Sequence edits to a minibinder against Archaeoglobus fulgidus AF_0241

The starting design is an 89-residue minibinder that lays its second and third helices across strands and loops of the S-adenosyl-L-methionine-binding protein AF_0241. All structures here are models, and every effect on binding is predicted from them, not measured.

Target sequence: MILKPIGVVKSPFKTQNDAPRQGRFSDAVSEIAIFDEYADGLHKIENLRHIIVLYWMDKASRDKLRVVPPGETEERGVFTTRSPSRPNPIGLCVVEILEVERNRLKVRWLDALDGSPVIDIKKYSPEIDCVNQLEGQQP

Starting binder: GEYEGMTDEQKLRVAELLGRRMRRAVDEVVAALPEIEDPELELAVRLGSIYRSVVEEVGLKSPAALSEAGDYFVDHSQEFLRLFRRLAQ

Modelled complex:
């Protein structure tokens, strides 16, 4: 299996300590720059308000299957967490598109480190990606 | 002031450091084939690390200078990934 980066991130987060724990709590503007050979994949992207961004997080042990999440004291399986320490350290963010200019997207809510490779972009679809509240207590 | 980008000297330094170090990263990844399973991804990771190191080494601090350096990074990354593909074929 071969992963090919489709672009890179420009963000204000220079080190992991600079990145927010939750992108939604930051008003920082980042830029996703898609390489020219993939730019045709952005056709009509200006019609989207929100997208899912998959990017590579390069800083964690990739051979561990259990972690102790922040604020917890016991290990649990990494697939029950959002820890970057996992076999394939893929970051996942739902981001808001603020501006599209050629192959550059200005976004908010991205938490990726400056210079991170972009793996993929998908449409965010609330009907599919947002799970309704259990028991329908508040629509 | 705070809206000024890189000086001419900083631009030359950033371009030279990125060019030289990113070309070295291409050569190293090519030399390690086929041992690297995802070579384009591995190279992209190394290019990002080089970029962050260069920003720190040159001492870029203003938002405008950081944005300009980021533009150099985007252009160089695209160039060196294309070079890698040619050399790896």
């Amino acid at each position: 299996m071969i992963l090919k980066p489709i672009g890179v991130v420009k963000s204000p987060f220079k080190t992991q300590n600079d990145a927010p724990r939750q992108g939604r709590f930051s008003d920082a503007v980042s830029e996703i720059a898609i390489f020219d050979e993939y730019a045709d994949g952005l056709h009509k992207i200006e019609n989207l308000r929100h997208i899912i961004v998959l990017y590579w997080m390069d800083k964690a042990s990739r051979d561990k299957l259990r972690v102790v999440p922040p604020g917890e004291t016991e290990e649990r399986g990494v697939f029950t967490t959002r820890s970057p320490s996992r076999p394939n350290p893929i970051g996942l963010c739902v981001v808001e598109i603020l501006e599209v200019e050629r192959n550059r997207l200005k976004v908010r809510w991205l938490d990726a480190l400056d210079g991170s490779p972009v793996i993929d972009i998908k449409k965010y679809s609330p009907e599919i990606d947002c799970v309704n509240q259990l028991e329908g207590q508040q629509p | 002031g705070e809206y000024e980008g890189m000086t001419d000297e900083q631009k030359l330094r950033v371009a030279e450091l990125l060019g030289r170090r990113m070309r070295r990263a291409v050569d190293e990844v090519v030399a390690a084939l086929p041992e690297i399973e995802d070579p384009e991804l591995e190279l992209a990771v190394r290019l990002g690390s080089i970029y962050r190191s260069v920003v720190e080494e040159v001492g870029l601090k203003s938002p405008a200078a950081l944005s300009e350096a980021g533009d150099y990074f985007v252009d160089h990354s695209q160039e060196f990934l294309r070079l890698f593909r040619r050399l790896a074929q």

Binder helix 2 rests on target W56 and P117 and makes polar contacts with target D58 and D114. Helix 3 covers target V8 and F35, with salt bridges to target K10, R104, D36 and E37. This design is the first lead, and each mutant is built from and compared with the current lead.

The mutant E40->Q/Q78->N alters E40, which touches target K4, and Q78, which lies against target F35 and hydrogen-bonds to target D36. Predicted affinity is about the same, so the lead stays. The shorter N78 keeps the bond to the backbone of target D36 but not to its side chain, suggesting that the latter is dispensable.

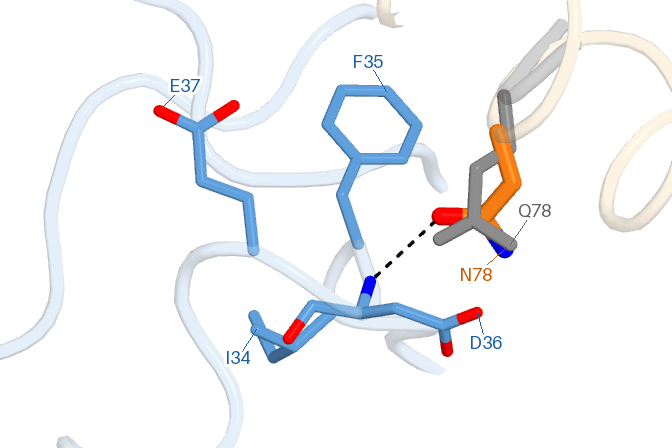
Q78->N near target F35 and D36, with the old side chain gray, the new one orange and target residues blue. Here and below, any dashes link polar atoms that lie close in one sampled model; the text goes by what most predictions agree on, which may be fewer bonds.

In A44->K/Q78->V/L81->E, the original A44 sits against target P5 and P117, while Q78 and L81 share target F35. Predicted binding is far weaker. No reliable pose emerges, though placing charges on nonpolar patches is a plausible cause.

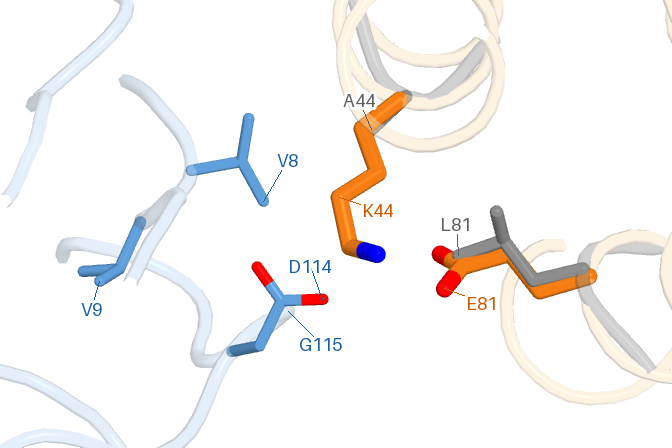
A44->K/L81->E, with the old binder overlaid on the new pose and target V8, V9, D114 and G115 drawn.

E37->L/L41->K replaces a loop glutamate grazing target I2 and a leucine contacting target L3, W56 and P117. Predicted affinity falls. K41 still reaches target L3 and W56 but lies near target R62, which may repel it, and binder R52 loses its salt bridge to target D58.

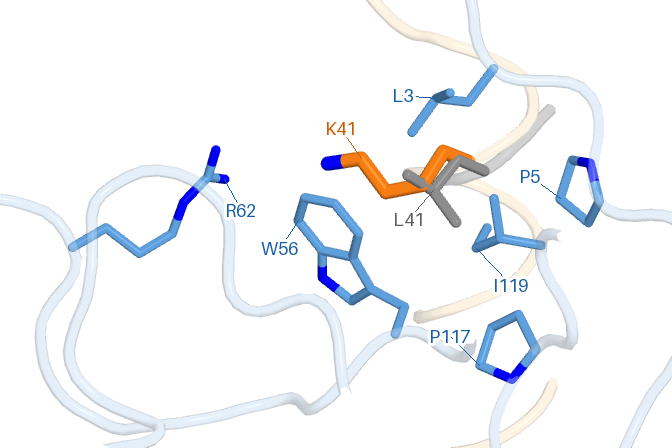
L41->K among target L3, W56, R62 and P117.

E40->Y/Q78->W puts aromatic rings at the positions facing target K4, F35 and D36. The pair is computed to be unfavorable. Y40 adds contact with target I2 and W78 hydrogen-bonds to target E37, but target D36 loses its hydrogen bonds from position 78 and its salt bridge with binder R82. These losses may outweigh the additions.

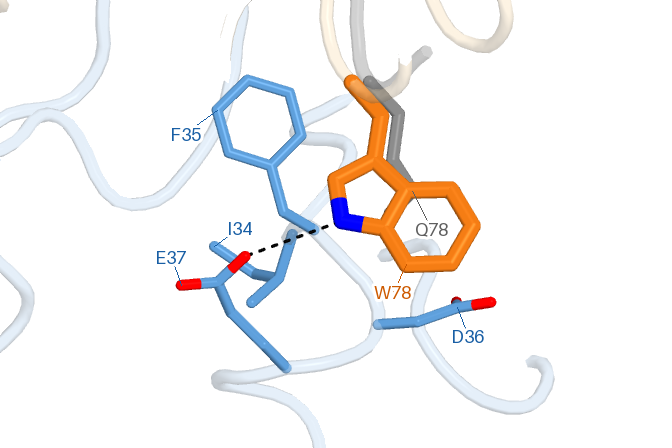
Q78->W beside target F35, D36 and E37.

S49->E/S77->A exchanges two serines, one skimming target D58 and the other resting on target F35. Predicted affinity rises, and this mutant becomes the current lead. The contacts do not explain why: E49 approaches the like-charged target D58, and A77 only brushes target V8 and F35. Both new residues favor helices more than serine does, which may contribute.

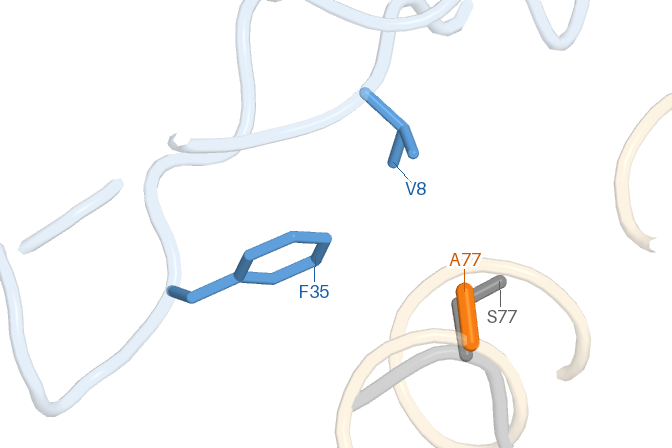
S77->A next to target V8 and F35.

Y51->I/V74->D changes a tyrosine that lies on target D114 and G115, hydrogen-bonding to the former, and a valine nestled among target V8, K10, A33 and R104. The result is a large predicted loss. The binder cannot be placed with confidence, and either removing the tyrosine or burying a carboxylate could be responsible.

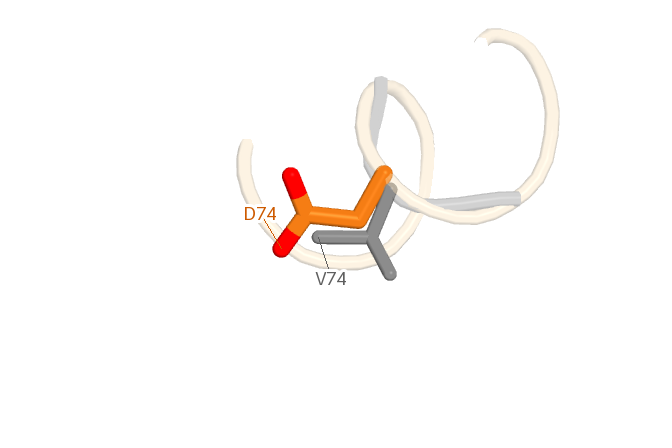
V74->D, with the old binder superimposed on the new pose.

In R20->E/L47->A/S67->D, only S67 starts with a steady partner, hydrogen-bonding to target K10. Predicted binding is essentially unchanged, and the edits are not kept. D67 forms a salt bridge with target K10, perhaps offset by the nearby negative charge of target E31.

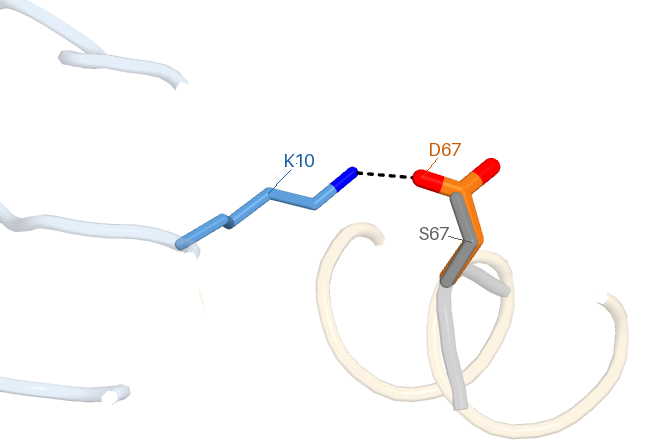
S67->D beside target K10.

V45->K/D71->N replaces a valine touching target D58 and an aspartate salt-bridged to target K10 and R104. Together the edits are expected to reduce affinity. K45 meets target W56 but nears the positive target R62, while N71 holds its partners by hydrogen bonds alone. Both probably worsen the match of charges.

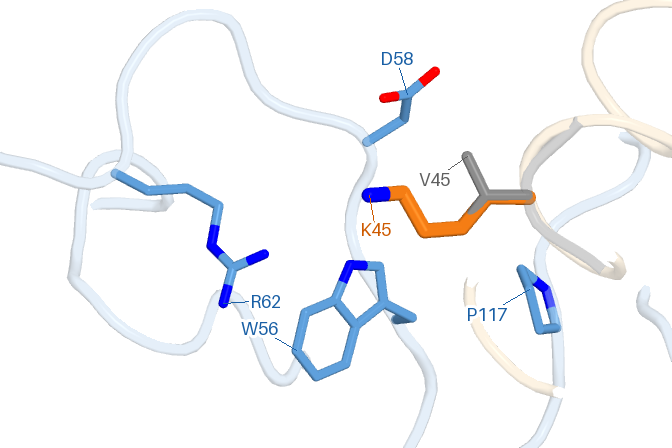
V45->K near target W56, D58 and R62.

D38->N/Y51->R/A77->L involves D38, bonded to the backbone of target L3, Y51 on target D114 and G115, and A77 near target V8 and F35. Predicted affinity falls sharply. N38 keeps its bond, R51 pairs with target D114, and L77 contacts target V8 and F35. However, binder F73 loses target V8 and G115, possibly because the new side chains crowd it away.

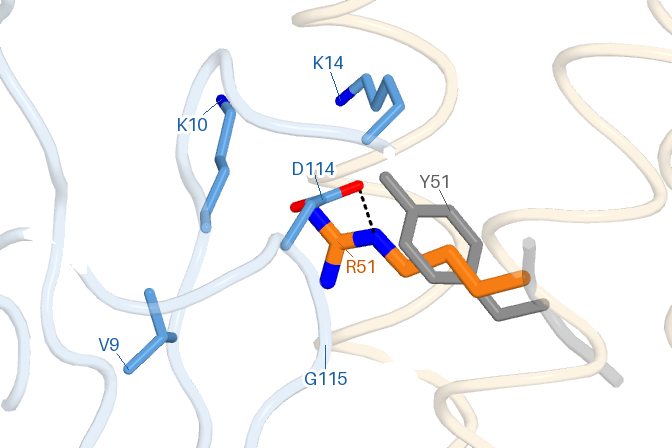
Y51->R with target K10, D114 and G115.

D38->N/V74->F combines the same loop edit, beside target I2 and L3, with enlargement of the valine on target V8, K10, A33 and R104. Computed affinity holds level, leaving the lead in place. N38 preserves the loop contacts, and F74 trades target K10 for I34 and F35, so this site apparently has room for a ring.

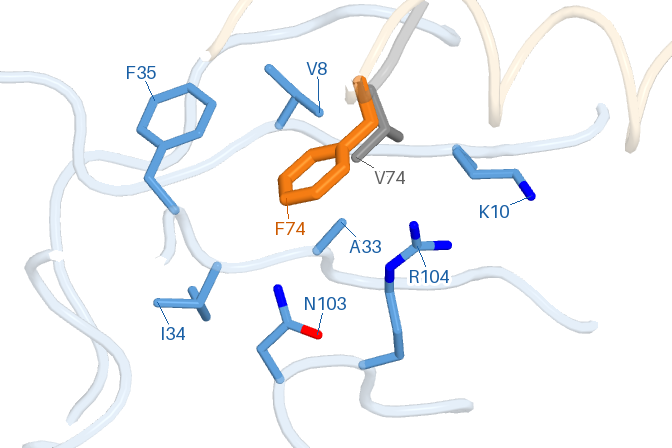
V74->F among target V8, A33, I34, F35 and R104.

In D38->L/L66->Q/S67->D, the outgoing D38 contacts target I2 and L3, L66 leans on target K14, and S67 bonds to target K10. A slight predicted gain makes this the current lead. L38 gives up a hydrogen bond but spreads over target M1, I2 and L3, Q66 grazes target K14, and D67 salt-bridges to target K10. The nonpolar contact may help, although no edit is isolated.

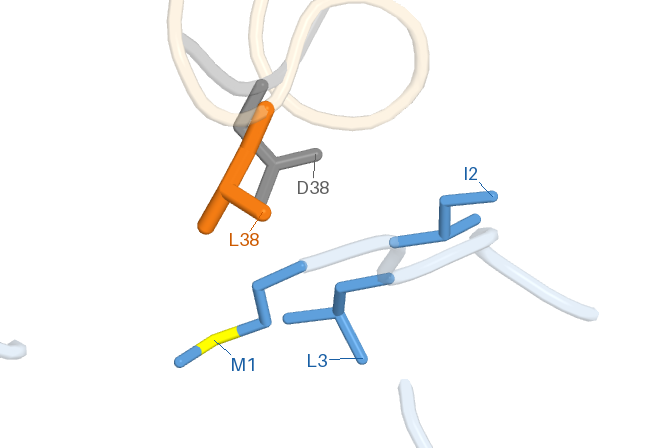
D38->L against target M1, I2 and L3.

D71->Y/F73->R/R85->L replaces D71, paired with target K10 and R104, F73, seated on target V8 and G115, and R85, paired with target E37. The combination is computed to be strongly unfavorable. Its pose is uncertain, but helix 3 likely suffers from losing salt bridges and aromatic packing at once.

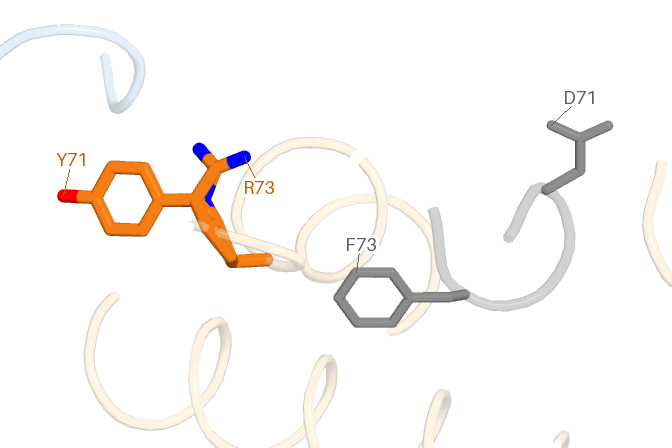
D71->Y/F73->R, with the old binder laid over the new pose.

E49->S/Q66->A shortens the glutamate near target D58 and the glutamine brushing target K14. Predicted binding is weaker. S49 scarcely reaches target D58, and A66 has no stable partner. Binder D67 loses its backbone bond to target K10, and binder D75 replaces D71 in pairing with target R104, so a shift of helix 3 may be involved.

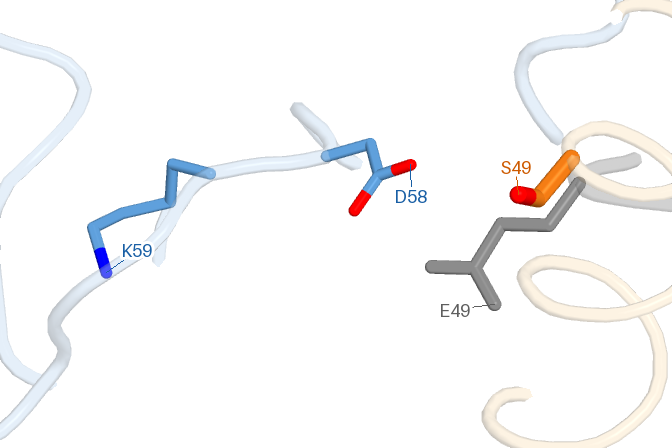
E49->S near target D58 and K59.

G5->P/E68->Q changes a loop residue and a helix 3 residue, neither in steady contact with the target. The edits are expected to enhance affinity, and both join the current lead. The contacts are unchanged and offer no explanation, though a stiffer loop or reduced negative charge could matter.

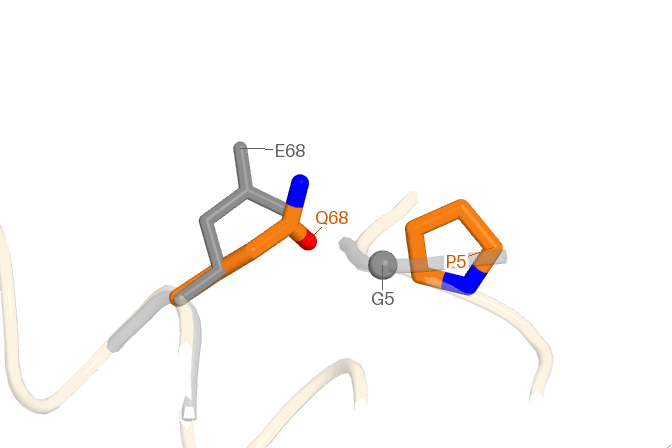
G5->P/E68->Q, with no target residue close enough to draw.

P5->G/V29->I/D67->S alters two positions without lasting target contacts and the aspartate paired with target K10. Predicted affinity hardly moves, and the lead is retained. S67 hydrogen-bonds to target K10, and losing the salt bridge may be balanced by relief from repulsion by target E31.

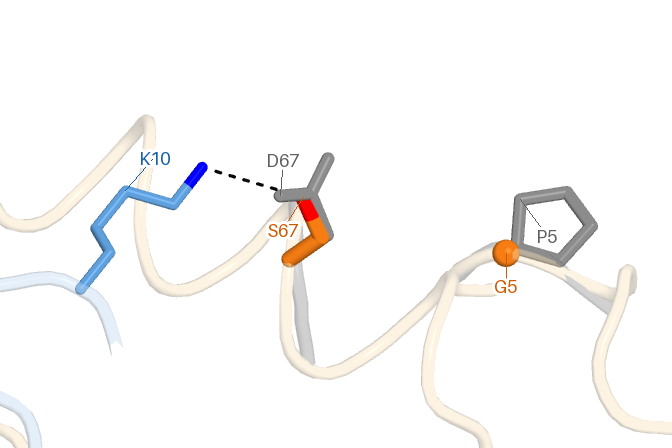
D67->S and P5->G, with target K10 drawn.

L38->N/E49->A/Y51->D replaces the leucine on target M1, I2 and L3, the glutamate near target D58, and the tyrosine on target D114 and G115. A predicted loss follows. N38 bonds to the backbone of target L3, A49 has no regular contact, and binder R52 loses its bridge to target D58. D51 plausibly hurts by putting a negative charge beside target D114 in place of a ring.

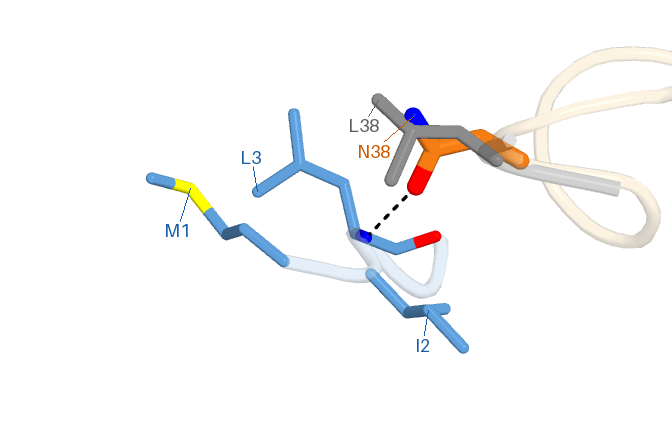
L38->N beside target M1, I2 and L3.

In D27->Y/V45->A, D27 has no consistent partner, whereas V45 touches target W56 and D58. The pair is computed to be neutral and is not adopted. A45 keeps only target D58, while binder E49 gains a salt bridge to target K59, so the lost packing seems minor or compensated.

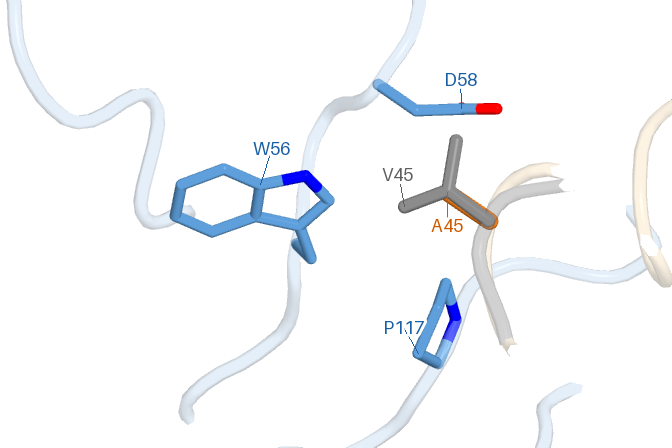
V45->A near target W56, D58 and P117.

R13->A/L38->N/V74->F changes an arginine outside the interface, the leucine on the target's N-terminus, and the valine on target K10, A33 and R104. Predicted binding remains similar, and the lead stands. N38 bonds to the backbone of target L3, and F74 reaches target V8, I34 and F35 while leaving target K10. These exchanges may roughly cancel.

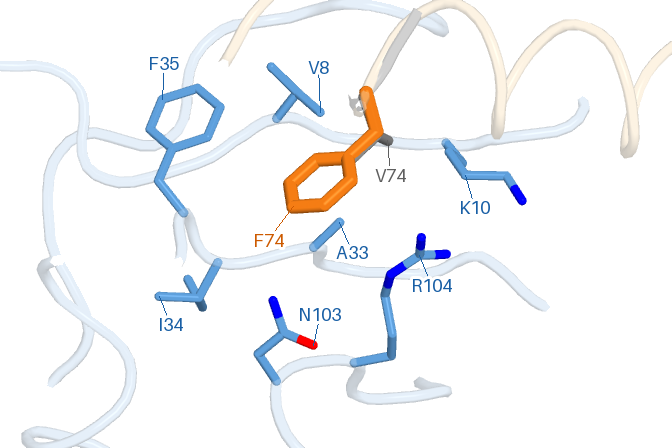
V74->F surrounded by target V8, A33, I34, F35 and R104.

The best design overall carries G5->P/D38->L/S49->E/L66->Q/S67->D/E68->Q/S77->A, and its predicted binding is far stronger than that of the start, with a confidently modeled interface.

Final binder: GEYEPMTDEQKLRVAELLGRRMRRAVDEVVAALPEIELPELELAVRLGEIYRSVVEEVGLKSPAAQDQAGDYFVDHAQEFLRLFRRLAQ

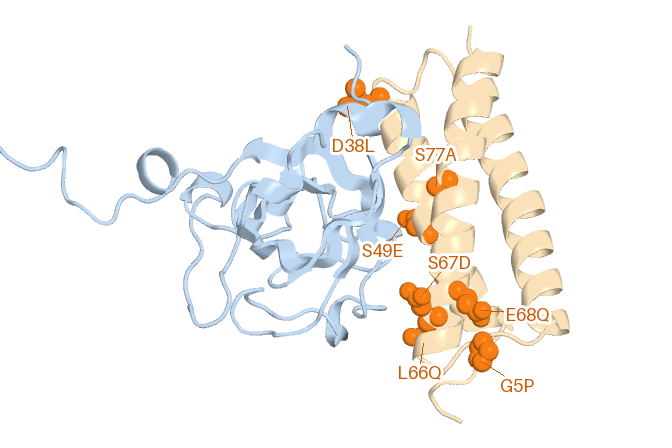
The final complex, with the target pale blue, the binder pale orange and side chains that differ from the start as orange spheres.

The predictions favor a nonpolar binder face bordered by matched charges. Binder L38 covers the target's N-terminus, L41 and V45 meet target W56, and the small A44 fits against target P5 and P117. Aromatic Y51 lies on target D114 and G115, and F73 on target V8 and G115. Position 74 accepts valine or phenylalanine over target A33, while a small residue at 77 and leucine at 81 suit target F35.

Around this face, the models favor an acidic D71 for target K10 and R104, arginines at 52 for target D58 and at 82 and 85 for target E37, and an amide at 78 for target D36. Serine or aspartate serves at 67. Binder E49 and Q68 accompany predicted gains that contacts do not explain. Because edits come in groups, the cautions are inferences: avoid lysine at 41 or 45 near target R62, charges at 44, 73, 74 or 81, bulky residues at 77 or 78, and replacement of Y51 or D71.